The target is phage major capsid protein E from Bacteroidota: MPRNFPEAWQSRVRELLSTTHVADFLDGIPELDAQIMVDPVTDQNTIHIPLETFTPDVLINNTTYPIEVQDHDDGTKTVNLDKYQTKATRISEDQALGASYDKIDSASRGHVKAINRDKYKKAIHALAPAAHSTSTPVIALAPNYTAEDVYKKIVALKGAFDKMEVPAEGRRLNLAPDHANALLTSEKYSAALYADKQSGKISGILAGFKVYGYVGGPYFTTAGTKVAFKAVPGATDKVASVAFYEDNVGKKTGILKQYYDAPTTTNQANLLNYRHYFIVLPIKQEAIGAIYESA

The starting design is an 83-residue minibinder: SRRMYEERLAEVQEQERQLEAALANGGGSAQLTFSSSNANLRELARRMQEAAAQGNIRRMRRLLMIPRAVRRWLRWMLEQEDQ

Backbone model:
């Protein structure tokens, strides 16, 4: 069957989505096994996530038989995928001097890049706790901190995760740019935190956390509360480091829709934009943490 | 904040250049000059000056890896913010 112009670009854009500006703090995290339910009227995309809250009782040195049956009653969590839409891009036919497909390809890469930037910023924002609790430690880093001070707060996060019995393997830490810079300038800690010789991308393990350096981390107030996504940060709000447990991350990638307007007699240009559905969240409000900069 | 990281990049490049020059001249009692508003860069500079004053070539070579790593990280970070 012949494809129209928009259909020819769908597979290209899906490929670009998976390869362009991908945030590494999500590497190796599987898609949720939940089916996306689409509302035919609103086009809202919804998933149901089973919450594994069941903890069976363990009998030690039991002498009583038969053993009592314990019911397995896990709840579910209903989540709407986020909708990402791009504003239309104009590609004038005056620019179609045999280069029309190159300009459409360039515009498509621009749309994918913009979507991926926003969705990964929202992802790391969602993985940070809103405020301190016993299950979501938010730890203060005083002004004029040294590399030693940063490391001690990472160890404090490790201690909090240990108390919650978070498995030692699979702990992840995204370092805020200032926290990463402080550690990298340290003679003591520079050997543990590796900056790639070609790209400069950071990696390593600090206090049992696998380290990432995504620059789009969330802002926190000096009182230790997370600034809302895309809210304008106050003058004293700083980017925080975010800790999480990889098995507590729910990720789901939804459909990519392409919209295209062909040229008209009065508007002699191609118009295109995209709609994408995506979500990242902590499955449980536990085993997520942050290091923020206090007053 | 982009302006602050650009300044930090320039400062780290200067540290790198000064230490490379000191090593090229045999290391000895070379005088390194550097100032920064960043406490961690000031501490790194102090350690570089100490190694140079002692003529500790092995430590100077080891310390040179730090500003090189920070330079690579800052460039990567600034490129990500531009996108």
């Amino acid at each position: 069957m012949p494809r129209n112009f928009p259909e020819a670009w769908q597979s290209r854009v899906r490929e670009l989505l998976s390869t362009t500006h991908v945030a590494d703090f999500l590497d190796g995290i599987p898609e949720l096994d939940a089916q996306i339910m689409v509302d035919p009227v609103t086009d809202q995309n919804t998933i149901h996530i089973p919450l594994e809250t069941f903890t069976p009782d363990v009998l030690i040195n039991n002498t009583t038989y038969p053993i009592e049956v314990q019911d397995h009653d896990d709840g579910t969590k209903t989540v709407n995928l986020d909708k990402y839409q791009t504003k239309a891009t104009r590609i004038s036919e005056d620019q179609a001097l045999g280069a029309s497909y190159d300009k459409i390809d360039s515009a498509s890469r621009g749309h994918v890049k913009a979507i991926n930037r926003d969705k990964y910023k929202k992802a790391i924002h969602a993985l940070a706790p809103a405020a301190h609790s016993t299950s979501t430690p938010v730890i203060a880093l005083a002004p004029n901190y040294t590399a030693e001070d940063v490391y001690k707060k990472i160890v404090a996060l490790k201690g909090a995760f240990d108390k919650m019995e978070v498995p030692a393997e699979g702990r992840r830490l995204n370092l805020a740019p200032d926290h990463a810079n402080a550690l990298l300038t340290s003679e003591k800690y520079s050997a543990a935190l590796y900056a790639d010789k070609q790209s400069g991308k950071i990696s390593g393990i600090l206090a049992g956390f696998k380290v990432y350096g995504y620059v789009g981390g969330p802002y926190f107030t000096t009182a230790g509360t997370k600034v809302a996504f895309k809210a304008v940060p106050g003058a004293t709000d700083k980017v925080a480091s975010v800790a999480f447990y990889e098995d507590n991350v729910g990720k789901k990638t939804g459909i990519l829709k392409q919209y295209y307007d062909a040229p008209t007699t009065t508007n002699q240009a191609n118009l295109l934009n995209y709609r994408h559905y995506f979500i990242v969240l902590p499955i449980k409000q536990e085993a997520i943490g942050a290091i923020y900069e206090s007053a | 904040s982009r302006r602050m990281y650009e300044e930090r990049l320039a400062e780290v490049q200067e540290q790198e250049r000064q230490l490379e020059a000191a090593l090229a001249n045999g290391g000895g009692s070379a005088q390194l000059t550097f100032s920064s508003s960043n406490a961690n860069l000031r501490e790194l500079a102090r350690r570089m000056q100490e190694a140079a004053a002692q003529g500790n070539i092995r430590r100077m070579r080891r310390l040179l890896m730090i500003p090189r790593a920070v330079r690579r990280w800052l460039r990567w970070m600034l490129e990500q913010e531009d996108q």

The site centres on the target's largely helical stretch from Pro177 to Glu187, flanked by the region around Ala147, the strands and loop from Ala195 to Ile202, and a loop carrying Gly213 and Val215. The binder's third helix lies across it, presenting Leu63, Ile66, Val70, Trp73, Trp76 and Met77. Binder Arg47 and Arg59 form salt bridges with target Glu187, while Tyr5 and Arg8 on the first helix meet target Asp178.

All structures and changes in binding described here are computed, not measured. Each design is made from, and compared with, the best so far, called the reference.

## Design 1: positions 44, 72 and 81

With isoleucine in place of Leu44, methionine in place of Arg72 and lysine in place of Glu81, the design scores far below the reference. No reliable pose emerges, so only the old contacts offer clues. Leu44 and Glu81 merely graze the target, whereas Arg72, on the third helix, hydrogen-bonds to the backbone of target Ala195 and Asp196 and rests against Lys197. A methionine side chain cannot donate those bonds, which makes it the likeliest cause, though it is not tested alone.

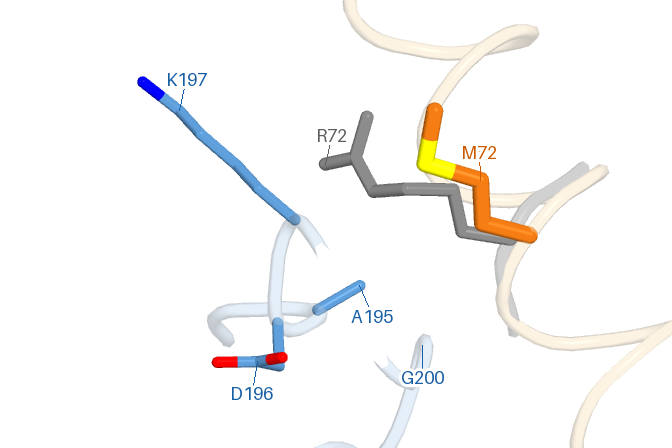
Methionine (orange, new) in place of binder Arg72 (gray, old) is overlaid on the reference pose, with target Ala195, Asp196 and Lys197 in blue. Only one of the repeated predictions is pictured each time, with dashes for its possible hydrogen bonds; the discussion ignores those that don't recur across predictions.

## Design 2: positions 40, 63 and 66

Histidine in place of Asn40, threonine in place of Leu63 and valine in place of Ile66 together rank far lower. The binder can no longer be placed with confidence. In the reference, Asn40 touches target Ala147 and Ala182, Leu63 lies against target Glu187, and Ile66 covers both Glu187 and Thr185. Shortening two neighbouring hydrophobic side chains may loosen the third helix, but this result cannot separate the edits.

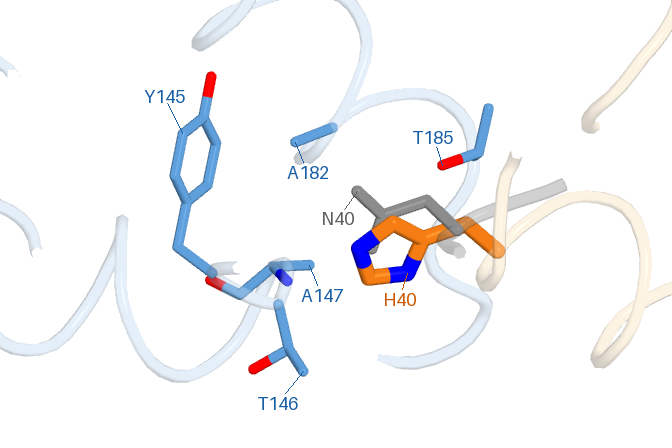
Histidine in place of binder Asn40 is overlaid on the reference pose, near target Tyr145, Ala147 and Ala182.

## Design 3: position 40

With histidine in place of Asn40 as the only edit, the modelled interface improves. This second-helix position gives up a hydrogen bond to the backbone of target Ala147, but now lies against target Tyr145 and Thr146 as well as Ala182. The ring's broader surface plausibly outweighs the lost bond, although packing also shifts elsewhere, with binder Ile66 reaching target Ser190. This becomes the reference, and it implicates the edits at 63 and 66 in the previous result.

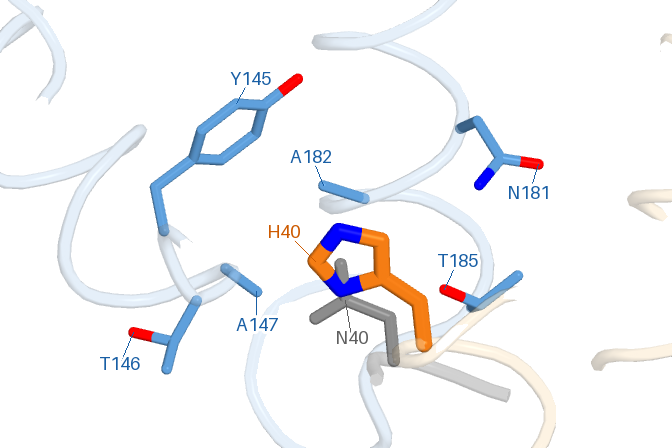
Histidine in place of binder Asn40 is shown with target Tyr145, Thr146, Ala147 and Ala182.

## Design 4: positions 40, 47 and 66

Asparagine in place of His40, alanine in place of Arg47 and valine in place of Ile66 are jointly predicted to be deleterious. Asn40 bonds to the backbone of target Tyr145 and Ala147, but Ala47, on the second helix, cannot keep the salt bridge to target Glu187. Val66 stays on target Thr185 and exchanges Glu187 and Ser190 for Ser186. The bridge from binder Arg8 to target Asp178 also disappears. Lost charge pairing and removal of the histidine could both contribute.

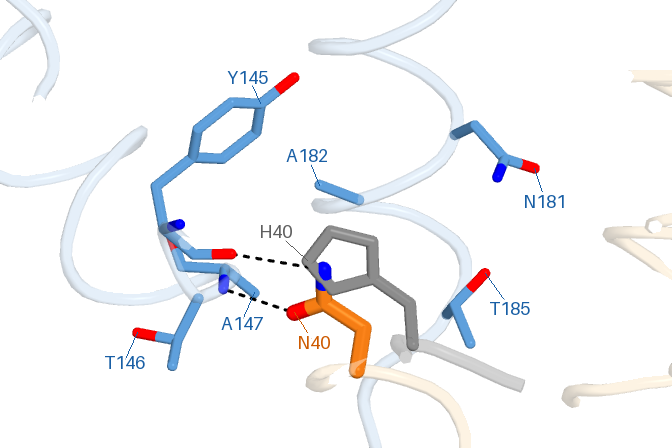
Asparagine in place of binder His40 appears beside target Tyr145, Thr146, Ala147 and Ala182.

## Design 5: position 59

Lysine in place of Arg59 scores below the reference. This third-helix residue still forms a salt bridge with target Glu187, and the only contact lost is between binder Ile66 and target Ser190. The contacts explain little here, though arginine's longer reach and forked hydrogen-bonding group may suit the carboxylate better.

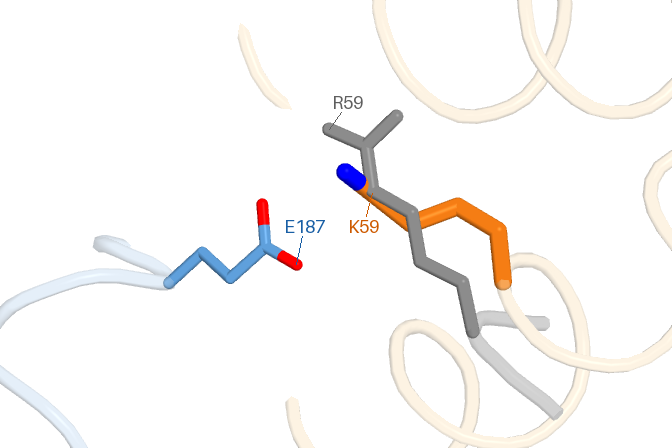
Lysine in place of binder Arg59 is shown with target Glu187.

## Design 6: position 66

With histidine in place of Ile66, the modelled interface deteriorates sharply. Isoleucine sits against target Thr185, Glu187 and Ser190, while the variant has no dependable pose. This single edit marks the position as sensitive, probably because a flat, polar ring fits poorly where a branched aliphatic side chain sat.

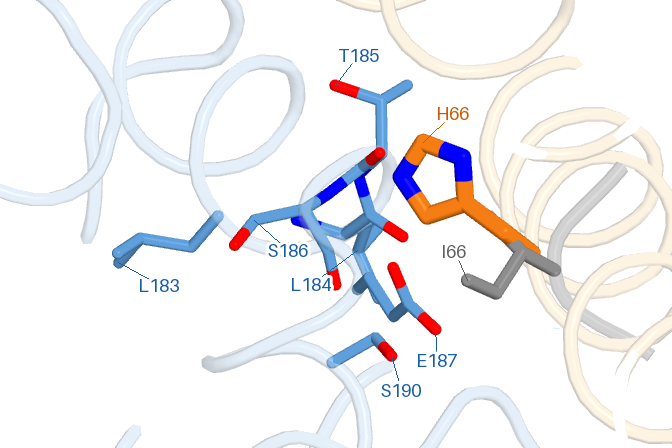
Histidine in place of binder Ile66 is overlaid on the reference pose, among target Thr185, Glu187 and Ser190.

## Design 7: positions 47, 72 and 81

A design with methionine in place of Arg47, glutamate in place of Arg72 and valine in place of Glu81 ranks far lower. Met47 still leans on target Glu187 but has no charge to pair with it. Glu72 loses the bonds to the backbone of target Ala195 and Asp196 and only skims that segment, as might be expected of a carboxylate facing carbonyl oxygens. Position 81 remains marginal, so the two arginine replacements are the likely causes, in unknown proportion.

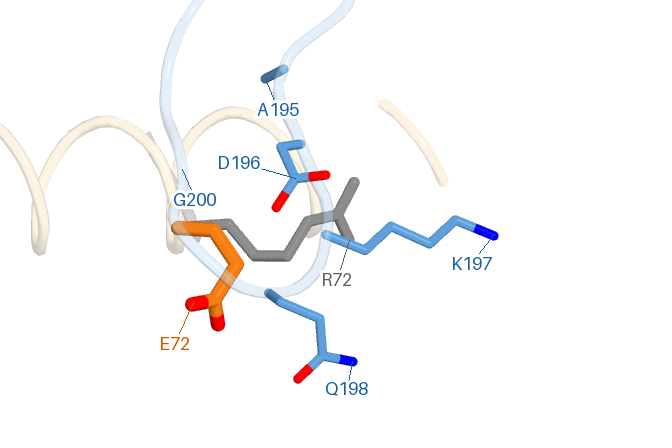
Glutamate in place of binder Arg72 is drawn with target Ala195, Asp196, Lys197 and Gln198.

## Design 8: positions 59, 81 and 83

Aspartate in place of Arg59, histidine in place of Glu81 and tyrosine in place of Gln83 are together predicted to be strongly deleterious. The resulting pose is too uncertain to read. In the reference, Glu81 brushes target Val215, and the terminal Gln83 bonds through its backbone to target Arg117. Suspicion falls mainly on Asp59, which would put a negative charge where arginine paired with target Glu187.

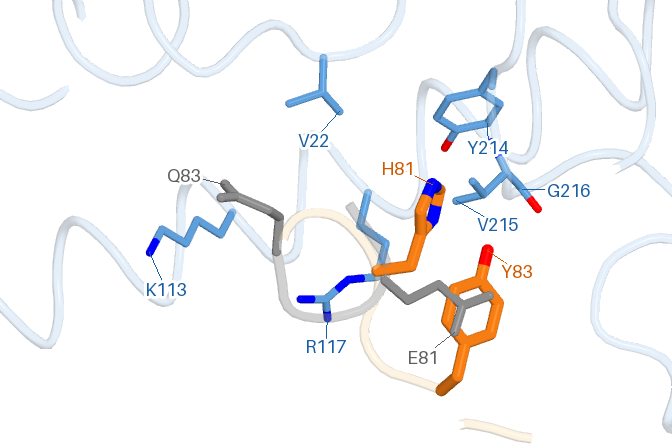
Tyrosine in place of binder Gln83 and histidine in place of Glu81 are overlaid on the reference pose, near target Lys113, Arg117 and Val215.

## Design 9: positions 38, 39 and 74

With aspartate in place of Asn38, histidine in place of Ala39 and tyrosine in place of Leu74, the design scores above the reference. All three positions previously had little or no steady contact. Asp38, in the loop before the second helix, now hydrogen-bonds to target Asn181, and Tyr74 on the third helix both bonds to and rests against that same residue. His39 lies on target Asn144 and bonds to the backbone of Tyr145.

Pairing these polar groups seems to outweigh the packing lost between binder Arg8 and target Asn181, and between binder Ile66 and target Glu187. No single edit can be credited, and all three pass into the new reference.

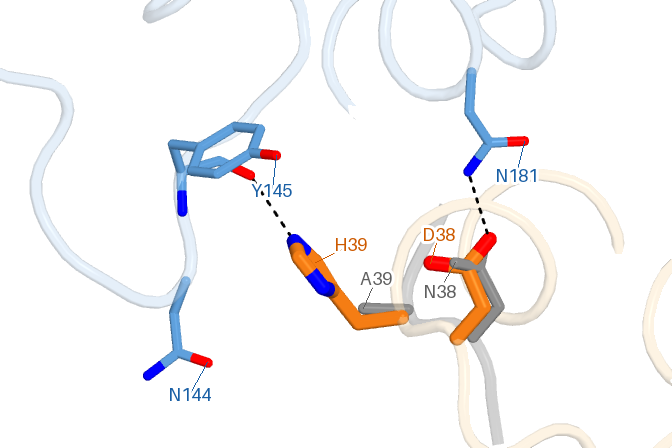
Histidine in place of binder Ala39 and aspartate in place of Asn38 are shown with target Asn144, Tyr145 and Asn181.

## Design 10: position 83

Glutamate in place of Gln83 is predicted to be neutral. In this reference the glutamine only grazes target His21 and Lys113, and glutamate makes similarly faint contact with target Arg117. The chain end may be too mobile to hold a salt bridge. The edit is not kept.

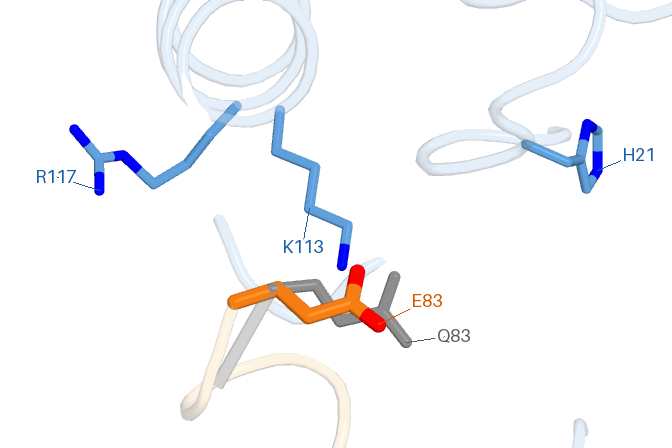
Glutamate in place of binder Gln83 appears with target His21, Lys113 and Arg117.

## Design 11: position 77

Tyrosine in place of Met77 ranks higher. Both side chains reach from the third helix to target Pro177 and Val215, but a rigid aromatic ring may cover this nonpolar patch better, and such rings often stack well on proline. Packing also appears elsewhere: binder Leu41, Ile66 and Trp76 meet target Thr185, Glu187 and Val215, respectively. This design becomes the reference.

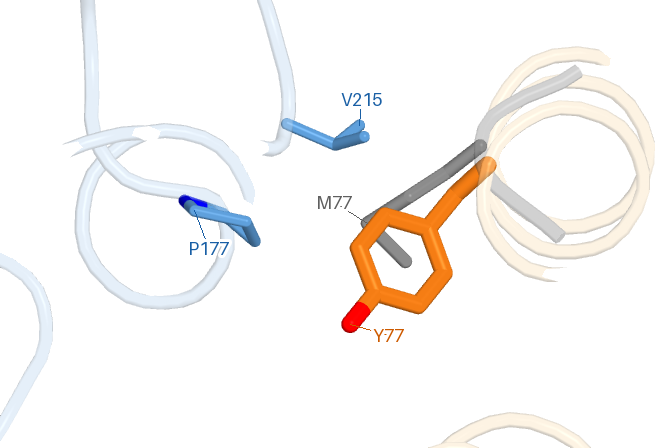
Tyrosine in place of binder Met77 is drawn with target Pro177 and Val215.

## Design 12: position 18

Arginine in place of Gln18 scores about level with the reference. Neither residue at this first-helix position makes lasting contact with the target. Binder Leu41 and Ile66 lose their newly gained contacts, which suggests that those contribute little. Glutamine stays.

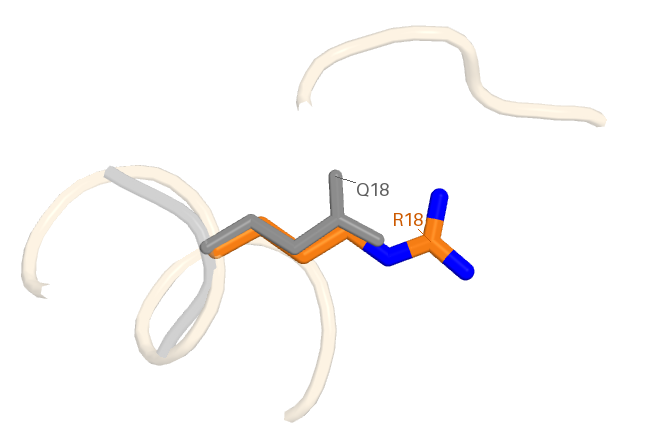
Arginine in place of binder Gln18 is shown, with no target residue near enough to draw.

## Design 13: position 47

Lysine in place of Arg47 leaves the ranking essentially unchanged. It preserves both the packing and the salt bridge with target Glu187, while binder Gln83 slips off target Lys113 at no evident cost. Either positive side chain appears to serve here, unlike at position 59. The reference keeps arginine.

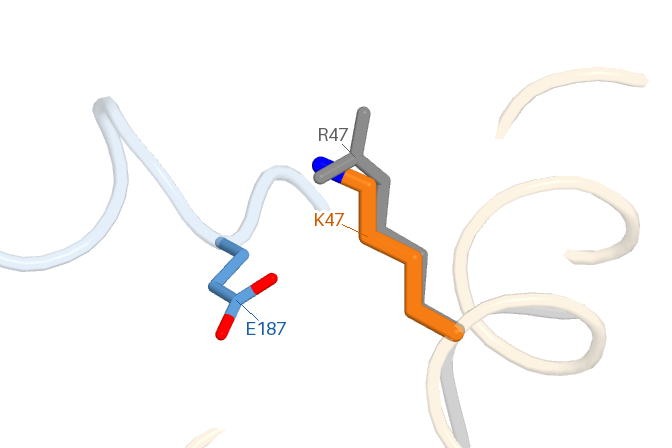
Lysine in place of binder Arg47 appears beside target Glu187.

## Design 14: positions 12, 35 and 59

With alanine in place of Val12, alanine in place of Ser35 and lysine in place of Arg59, the modelled interface deteriorates. Positions 12, in the first helix, and 35, in a loop, have no steady target contact before or after. Lys59 keeps the bridge to target Glu187, but binder Ile66 again leaves target Ser190, and binder Arg72 loses its bond to target Ala195. The resemblance to design 5 points to the lysine, although the alanines could affect the binder's own fold.

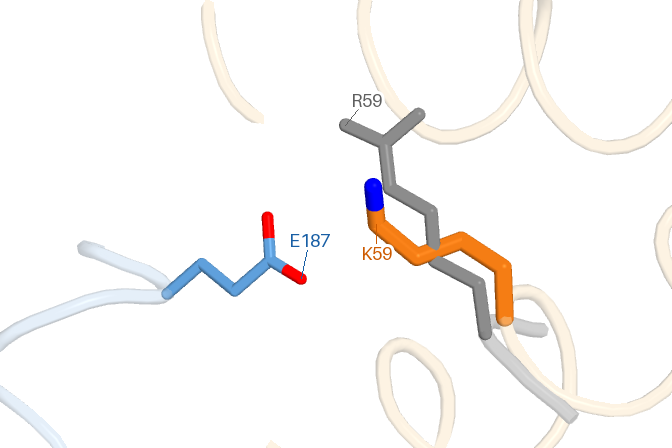
Lysine in place of binder Arg59 is drawn with target Glu187.

## Design 15: positions 38, 66 and 73

Serine in place of Asp38, phenylalanine in place of Ile66 and methionine in place of Trp73 together score far below the reference. There is no trustworthy pose to inspect. Methionine is unlikely to fill the space of Trp73, which spans target Pro177, Ala180, Asn181, Leu184 and Ile202. Phenylalanine puts a ring where histidine already fared badly, and serine may fall short of target Asn181. Any of these could contribute.

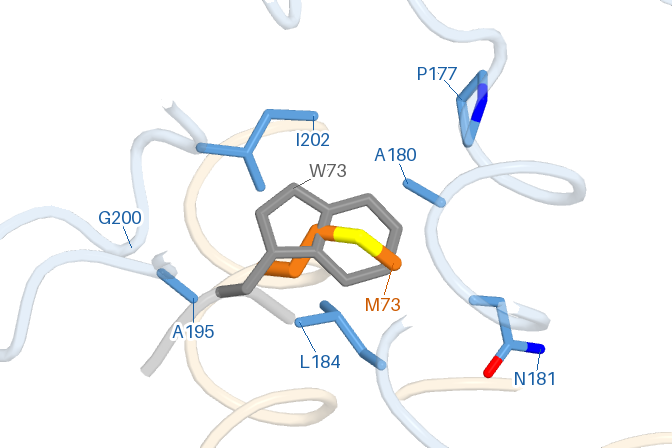
Methionine in place of binder Trp73 is overlaid on the reference pose, among target Pro177, Ala180, Asn181, Leu184 and Ile202.

## The resulting design and its site

Design 11 is the best overall and ranks far higher than the start. It carries aspartate in place of Asn38, histidine in place of both Ala39 and Asn40, and tyrosine in place of both Leu74 and Met77, and its interface is predicted with confidence.

Its sequence is: SRRMYEERLAEVQEQERQLEAALANGGGSAQLTFSSSDHHLRELARRMQEAAAQGNIRRMRRLLMIPRAVRRWYRWYLEQEDQ

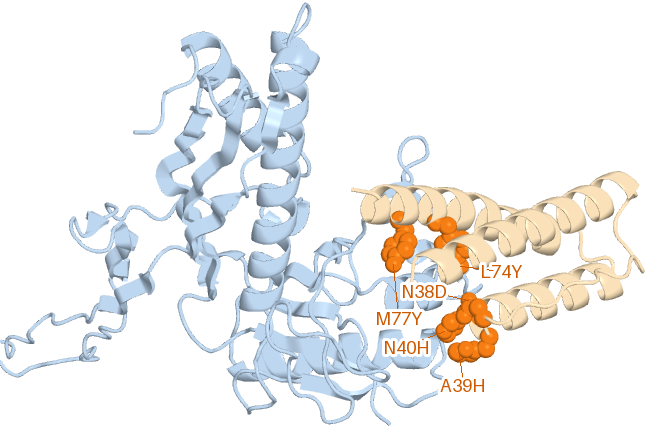
The whole final complex is shown with the target in pale blue, the binder in pale orange and the side chains that differ from the start as orange spheres.

The predictions favor a helix with a broad hydrophobic face across the site. That means a branched aliphatic isoleucine at binder position 66, tyrosine at 77 against target Pro177 and Val215, and probably a large aromatic at 73. Binder Leu63, Val70 and Trp76 complete this face, and Tyr5 and Arg8 hold target Asp178, though none of these is tested alone.

Around that face, they favor positive charges beside target Glu187, with arginine at binder position 59 and arginine or lysine at 47, and apparently a hydrogen-bond donor such as Arg72 for the target backbone at Ala195 and Asp196. Binder His40 suits the target loop at Tyr145 and Thr146, and binder Asp38, His39 and Tyr74 help as a group, engaging that loop and target Asn181. The edits tried at binder positions 18 and 83 make little predicted difference. The changes to avoid are a ring at 66, lysine at 59 and, on the evidence of combined edits, removing the positive charge at 47, 59 or 72 or shrinking Leu63 or Trp73.